User: A phenylalanine on a loop, just ahead of a leucine-rich helix, marks this site on a polyketide cyclase / dehydrase and lipid transport protein from Mycolicibacterium chlorophenolicum.

The target sequence: MPTVHLQMTSRLSAPDLMSVLTDFSAARPVTWPTIDADHFHVHALGDSWAEVTEGTAAAWERARYEWDTRRGRVTVTTHESKVFGPGGGWIFQLTPQTSGTRVDIELTRNPSIFGRRLLAALLPVVARRSLRRSFAVALQAQ

The starting minibinder, 65 residues in four helices: ERNLFKEYFGDELYEFSKNEMKLMIKFNGEKGKEEIMGIYEFFKQLTDDEEMLEAFLSLFEEVAS

Computed backbone of the complex, before any changes:
């Protein structure tokens, strides 16, 4: 499966970043421009996990969020997607620093055989600059 | 005529991506086109780089025409 890793620093504390990542209220589609309100549905929510459908009409997915506030880790596993196969997702690792929080992000997608090759070839070029900027807005990176 | 994809990604990625898109459409038909557009929408969610997004769409339009 195509995978990309990037890192950034946020001015927010690790607990505040965890709150941003794990906020499944009606504010979520407002905070994340990739999520339309018409394609946002919380199926189940626990103390440290959630099952949600989120995205757009063209690119929604159903995923399981699991987080560990003590470790500063959020794992998002794709169960179903409009476009991609199951098994991909996101991993966020938050590491407190003297003046903010280091955010390590791993993104994995599971396309069809041909889509896998296309995505794997283009994602590093797209992510090199632009993925970092897009996440900087949501995570308030420095 | 300008080739926006070649300008942004280079000749090697252009030829590779063109061939992959052609194969996706050939073997999967409309589902192949939907997957290409899904990759576009995924990139659009990750970036505000309009030059990159236009380059991607220009190649898809070339292949799907």
């Amino acid at each position: 499966m195509p995978t990309v890793h990037l890192q950034m620093t946020s001015r927010l504390s690790a607990p505040d970043l965890m709150s941003v990542l794990t906020d499944f209220s009606a504010a979520r589609p407002v905070t994340w421009p990739t999520i339309d309100a018409d394609h946002f549905h919380v199926h189940a929510l626990g103390d440290s996990w959630a099952e949600v459908t989120e995205g757009t009409a063209a690119a929604w997915e159903r995923a399981r969020y699991e987080w560990d506030t003590r470790r500063g880790r959020v794992t998002v596993t794709t169960h179903e997607s409009k476009v991609f196969g199951p098994g991909g997702g996101w991993i966020f690792q938050l590491t407190p620093q003297t003046s903010g929080t280091r955010v390590d992000i791993e993104l994995t997608r599971n396309p069809s055989i041909f889509g896998r090759r296309l995505l794997a070839a283009l994602l590093p070029v797209v992510a090199r600059r632009s993925l970092r900027r897009s996440f900087a807005v949501a995570l308030q990176a420095q | 005529e300008r080739n926006l994809f070649k300008e942004y990604f280079g000749d090697e990625l252009y030829e590779f991506s063109k061939n992959e898109m052609k194969l996706m459409i050939k073997f999967n038909g409309e589902k192949g086109k939907e997957e290409i557009m899904g990759i576009y929408e995924f990139f659009k969610q990750l970036t505000d780089d309009e030059e990159m997004l236009e380059a991607f769409l220009s190649l898809f339009e070339e292949v799907a025409s």

Reply: That residue is target F114. All structures and binding effects here are model predictions, not experimental findings.

User: Binder S17, in helix 2, grazes target L118 and L122, while loop residue F27 rests on target F114. S17V/F27Y: keep or toss, binding-wise?

Reply: Keep; predicted binding improves, and this design becomes the parent sequence, the base for further edits. V17 settles against both leucines, and Y27 stays on F114. Valine probably suits that greasy surface better than polar serine, though neither edit is tested alone.

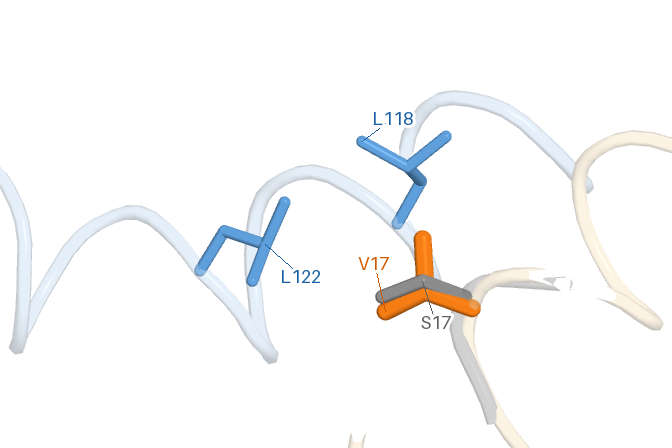
Binder edit S17V beside target L118 and L122, with the old side chain gray, the new orange and target residues blue. The close-ups each come from a single predicted structure, whose polar contacts are dashed; the description keeps to bonds found in a majority of the models.

User: Binder L13 touches target L122, E35 hydrogen-bonds to target S112, and F43 lies against the target's helix leucines. What does L13V/E35A/F43L do to affinity?

Reply: Reduces it sharply, by prediction, and no reliable bound arrangement emerges. Shrinking two hydrophobic side chains while deleting a hydrogen-bonding group may remove too much at once.

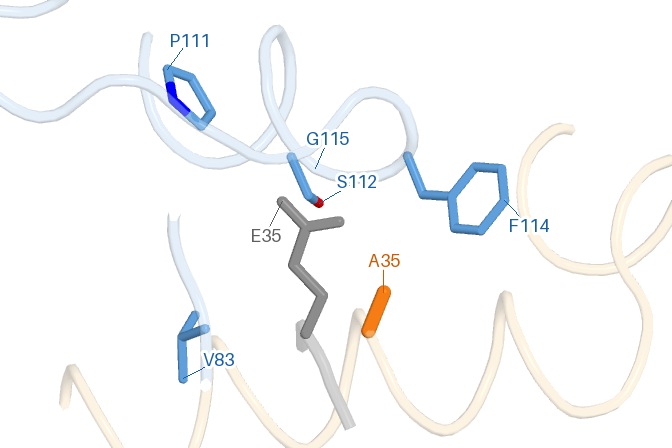
Binder edit E35A near target V83, S112 and F114.

User: Binder F16 meets target R117 and A121; F42, in helix 3, meets target L107, R109, L119 and L123. Categorise F16A/F42M: affinity-enhancing, affinity-reducing or affinity-neutral.

Reply: Strongly affinity-enhancing in the model, so both edits carry forward. A16 makes no lasting contact, M42 keeps the same partners, and binder L13 gains target A121. Less bulk might let the helices seat better, but the contacts do not explain so large a gain.

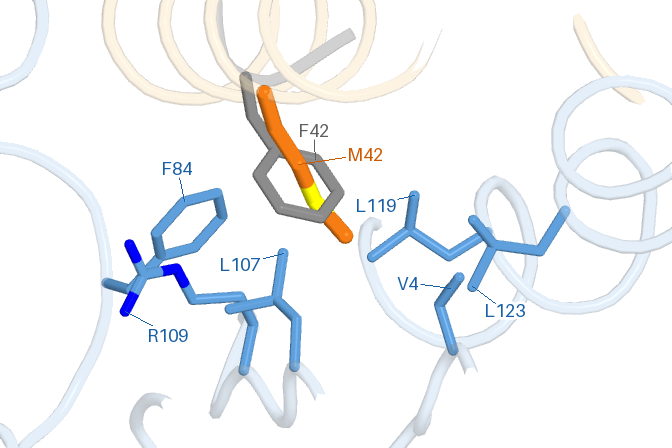
Binder edit F42M among target L107, R109, L119 and L123.

User: Binder E20 lies against target R117 and L118, and L46 against target V4, L6 and V126. Is E20Y/L46Y a stronger binder than the parent sequence, or a weaker one?

Reply: A much weaker one, the prediction says, with no dependable placement on the target. Tyrosine may be too bulky or polar at 46, and position 20 loses its negative charge beside an arginine.

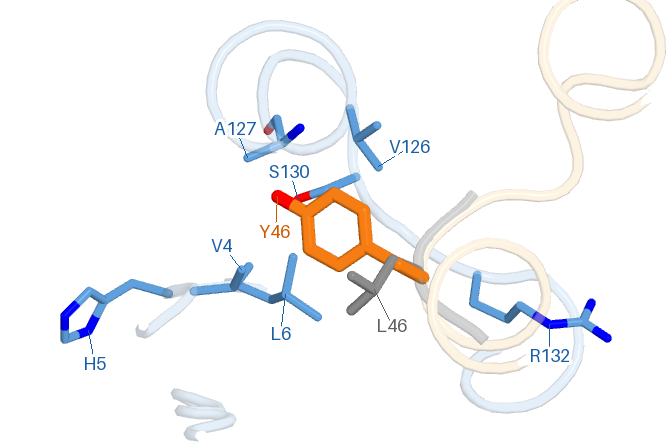
Binder edit L46Y, laid onto the earlier pose, near target V4, L6 and V126.

User: In the binder's loops, N28 brushes target S112 and F114, and D48 brushes target L131 and R133. N28P/D48Q: keep or toss?

Reply: Toss; predicted binding worsens. P28 rests on F114, but the binder shifts, leaving Q48 loosely beside target P33 and T34 and pulling binder L23 off F114. Losing the charge near R133 may contribute.

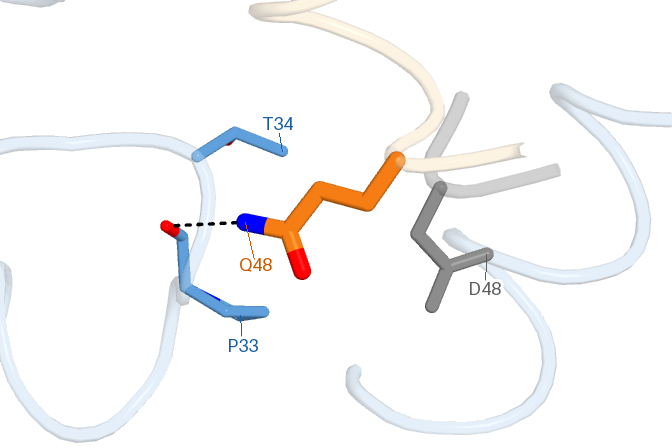
Binder edit D48Q near target P33 and T34, with the old binder laid onto the new pose.

User: Binder Y27 sits on target F114, and L46 on target V4, L6 and V126. What does Y27H/L46I do to affinity?

Reply: Leaves it about the same in the model, so the parent sequence stays. H27 still meets F114, while I46 keeps V126 and forms a backbone hydrogen bond with target L131. Ring for ring and one branched hydrophobe for another seem tolerable together.

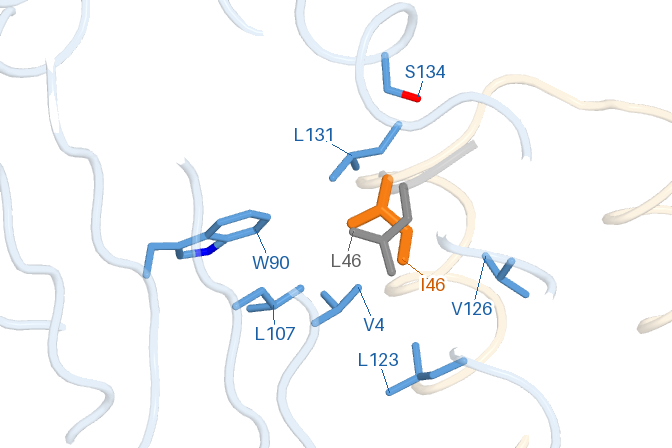
Binder edit L46I near target V4, V126 and L131.

User: Binder M21 touches target L118, and L46 has those same partners. How would you categorise M21F/L46I?

Reply: Strongly affinity-reducing, as computed. F21 keeps L118, I46 meets target L131, and binder F5 loses target L122. Since L46I is tolerated alongside Y27H, the rigid ring replacing flexible methionine is the likelier cause.

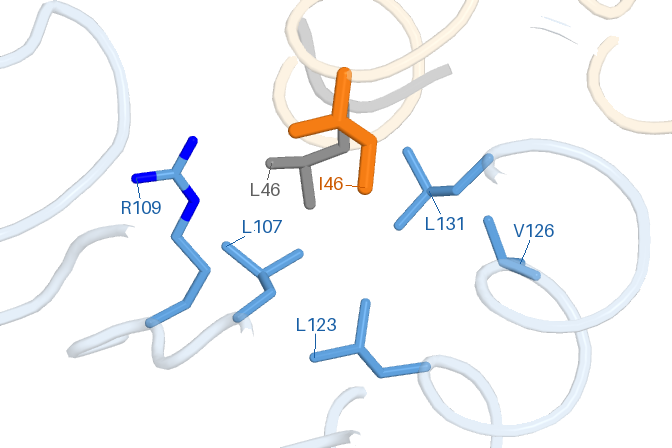
Binder edit L46I near target V126 and L131, with the old binder laid onto the new pose.

User: Binder E20 contacts target R117 and L118, and L23 contacts target F114. Is E20K/L23F stronger or weaker than the parent sequence?

Reply: Much weaker, by prediction. K20 stays beside R117, while F23 finds no stable contact. Repulsion between positive charges and lost packing on F114 are both plausible causes.

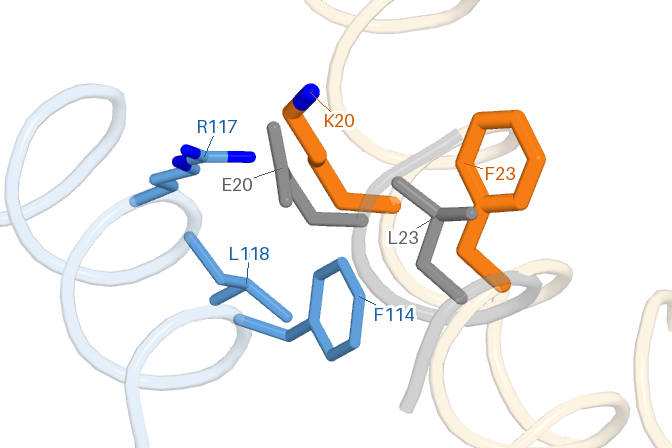
Binder edits E20K/L23F beside target F114, R117 and L118.

User: Binder E20 has those same partners, and E41 touches target A58 and A59. E20L/E41N: keep or toss?

Reply: Toss; modelled binding worsens. L20 reaches target F114 as well as R117 and L118, but N41 only skims A58. The extra hydrophobic contact apparently cannot offset losing the glutamates' charge or reach.

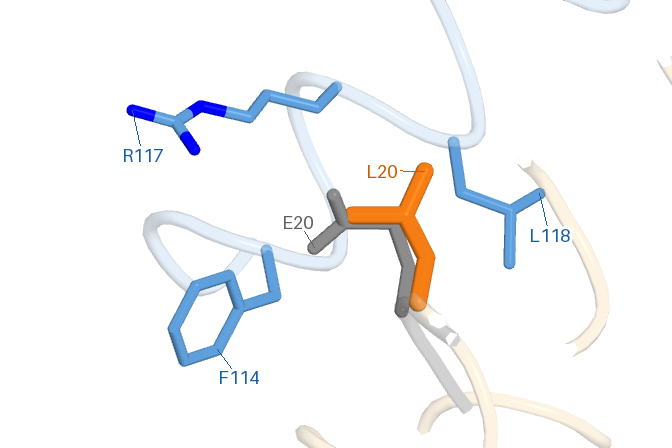
Binder edit E20L beside target F114, R117 and L118.

User: Binder L46 rests on target V4, L6 and V126, and D48 lightly meets target L131 and R133. What does L46A/D48N do to affinity?

Reply: Greatly reduces predicted affinity, and the binder's position becomes uncertain. Alanine probably leaves a hydrophobic gap, while asparagine removes the charge that complements R133.

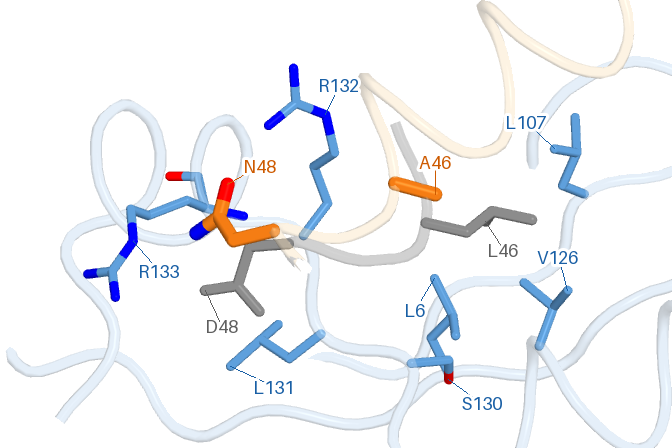
Binder edits L46A/D48N, laid onto the earlier pose, near target L6, V126, L131 and R133.

User: Binder L13 touches target A121, and L23 touches target F114. Categorise L13M/L23V.

Reply: Strongly affinity-reducing in the model. M13 moves to target L122 and V23 keeps F114, but binder F5 and M21 lose target L122 and L118, respectively. Valine favors helices less than leucine does, which might disturb helix 2.

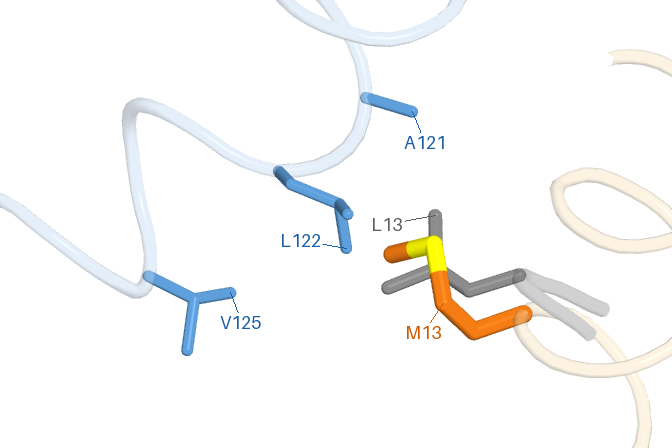
Binder edit L13M beside target A121, L122 and V125.

User: Binder L23 sits on target F114, while E34 grazes target K82 and V83. Is L23V/E34R stronger or weaker than the parent sequence?

Reply: Much weaker, as computed. Both positions keep their partners, yet binder L13 loses target A121 and binder I39 loses target L119. L23V is shared with the previous design and so is suspect, although arginine near K82 could also hurt.

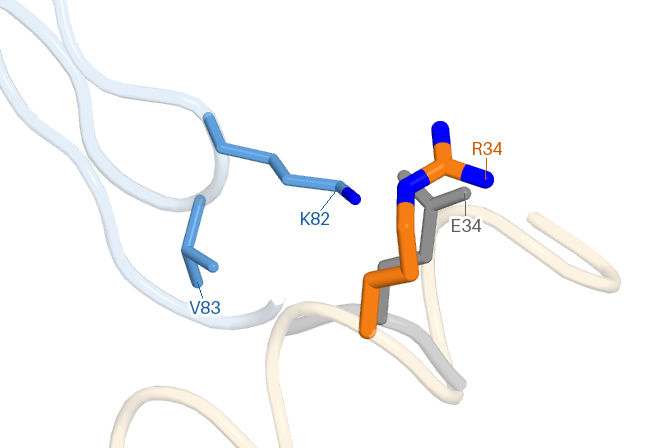
Binder edit E34R near target K82 and V83.

User: Binder N28 brushes target S112 and F114, M42 meets target L107, R109, L119 and L123, and A64 has no lasting contact. N28P/M42F/A64S: keep or toss?

Reply: Keep; predicted binding improves, making this the parent sequence. The binder shifts, with P28 on F114, F42 against target F84 and R109, and S64 still uninvolved. Binder F9, L13 and M24 gain contacts along the target helix, though some others are lost. N28P also appears in a losing design, and F42M in a winning one, so their value may depend on accompanying edits.

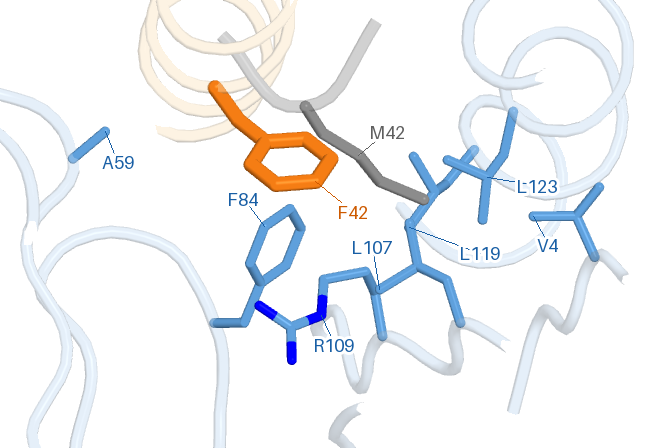
Binder edit M42F among target F84, L107, R109 and L119.

User: Binder E35 hydrogen-bonds to target S112, G38 skims target V83, and F42 meets target F84 and R109. What does E35A/G38F/F42K do to affinity?

Reply: Reduces it steeply in the model, which cannot place the binder convincingly. Each edit could be responsible: alanine drops hydrogen bonds, phenylalanine may crowd V83, and lysine brings positive charge toward R109.

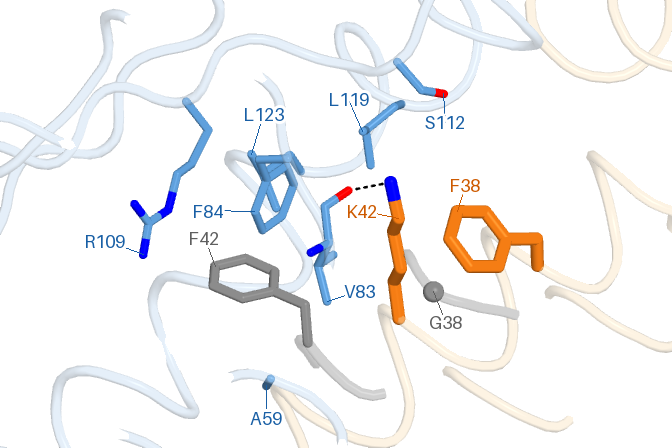
Binder edits G38F/F42K near target V83, F84 and R109.

User: Binder P28 touches target F114, Q45 touches target T34 and hydrogen-bonds to the target's A59 backbone, and M52 touches target V126. Categorise P28Q/Q45A/M52A.

Reply: Strongly affinity-reducing, by prediction, with no trustworthy complex to inspect. The edits probably weaken separate parts of the interface together.

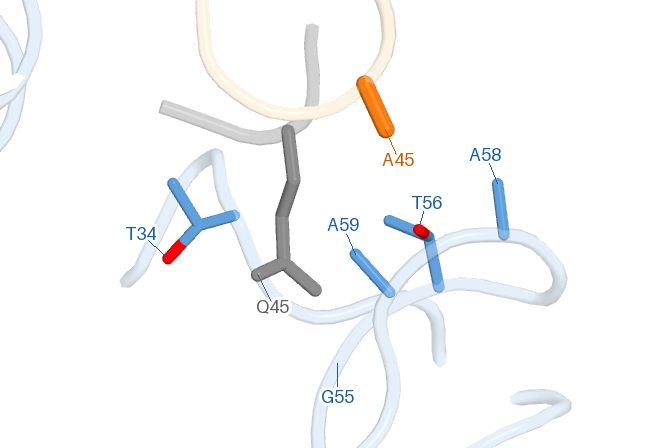
Binder edit Q45A near target T34, A58 and A59.

User: Binder M24 lies across target F114, G115 and L118, and E41 touches target A58. Is M24W/E41V stronger or weaker than the parent sequence?

Reply: Much weaker is the expectation, and the bound geometry is unresolved. Tryptophan may not fit where slender methionine does, and valine could unsettle helix 3.

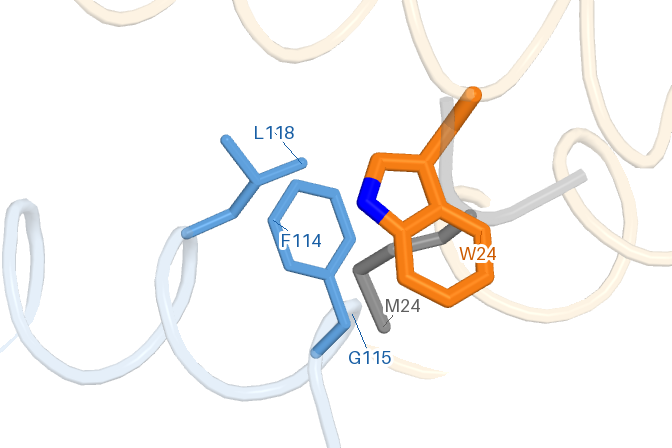
Binder edit M24W beside target F114, G115 and L118.

User: Binder V17 rests on target L118 and L122, P28 on target F114, and M52 on target V126. V17A/P28K/M52A: keep or toss?

Reply: Toss; predicted binding worsens greatly. A17 only grazes L118, K28 only grazes target S112, and A52 has no stable partner. Lost hydrophobic packing likely outweighs the gains, which include a salt bridge from binder E20 to target R117.

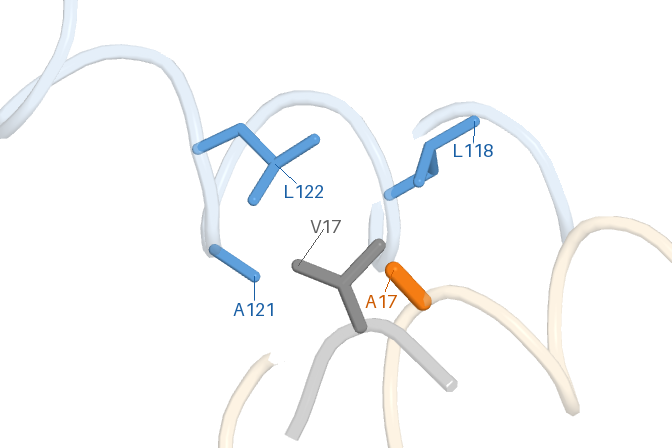
Binder edit V17A beside target L118, A121 and L122.

User: Which design is best overall?

Reply: The one carrying F16A/S17V/F27Y/N28P/A64S, with position 42 back at phenylalanine. Its predicted binding is far better than the start's, and its interface is modelled with confidence.

Its sequence: ERNLFKEYFGDELYEAVKNEMKLMIKYPGEKGKEEIMGIYEFFKQLTDDEEMLEAFLSLFEEVSS

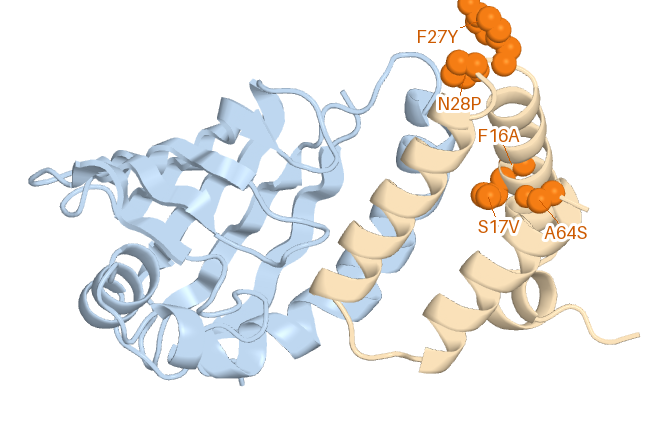
The final complex, with the target pale blue, the binder pale orange and side chains that differ from the start as orange spheres.

User: What does this target want from a binder?

Reply: The predictions favor hydrophobic cover for target L118, L119, L122 and V126, supplied by binder F9, L13, V17, M21, I39, F43, M52 and F56. Around target F114, they favor flexible methionine at binder position 24 and rings at 27 and 28. Position 42 takes methionine or phenylalanine depending on context, 46 suits leucine or perhaps isoleucine, and 16 can be small.

Polar contacts border this patch. Binder E35 hydrogen-bonds to target S112 and binder Q45 to the target's A59 backbone, while the binder's acidic E20 and D48 sit by target R117 and R133, respectively.

The predictions disfavor designs that shrink binder positions 17, 23, 46 or 52, put bulky rings at 21, 24, 38 or 46, remove those polar partners, or set positive charge beside the target's basic residues. Because every design combines edits, each single-position preference remains an inference.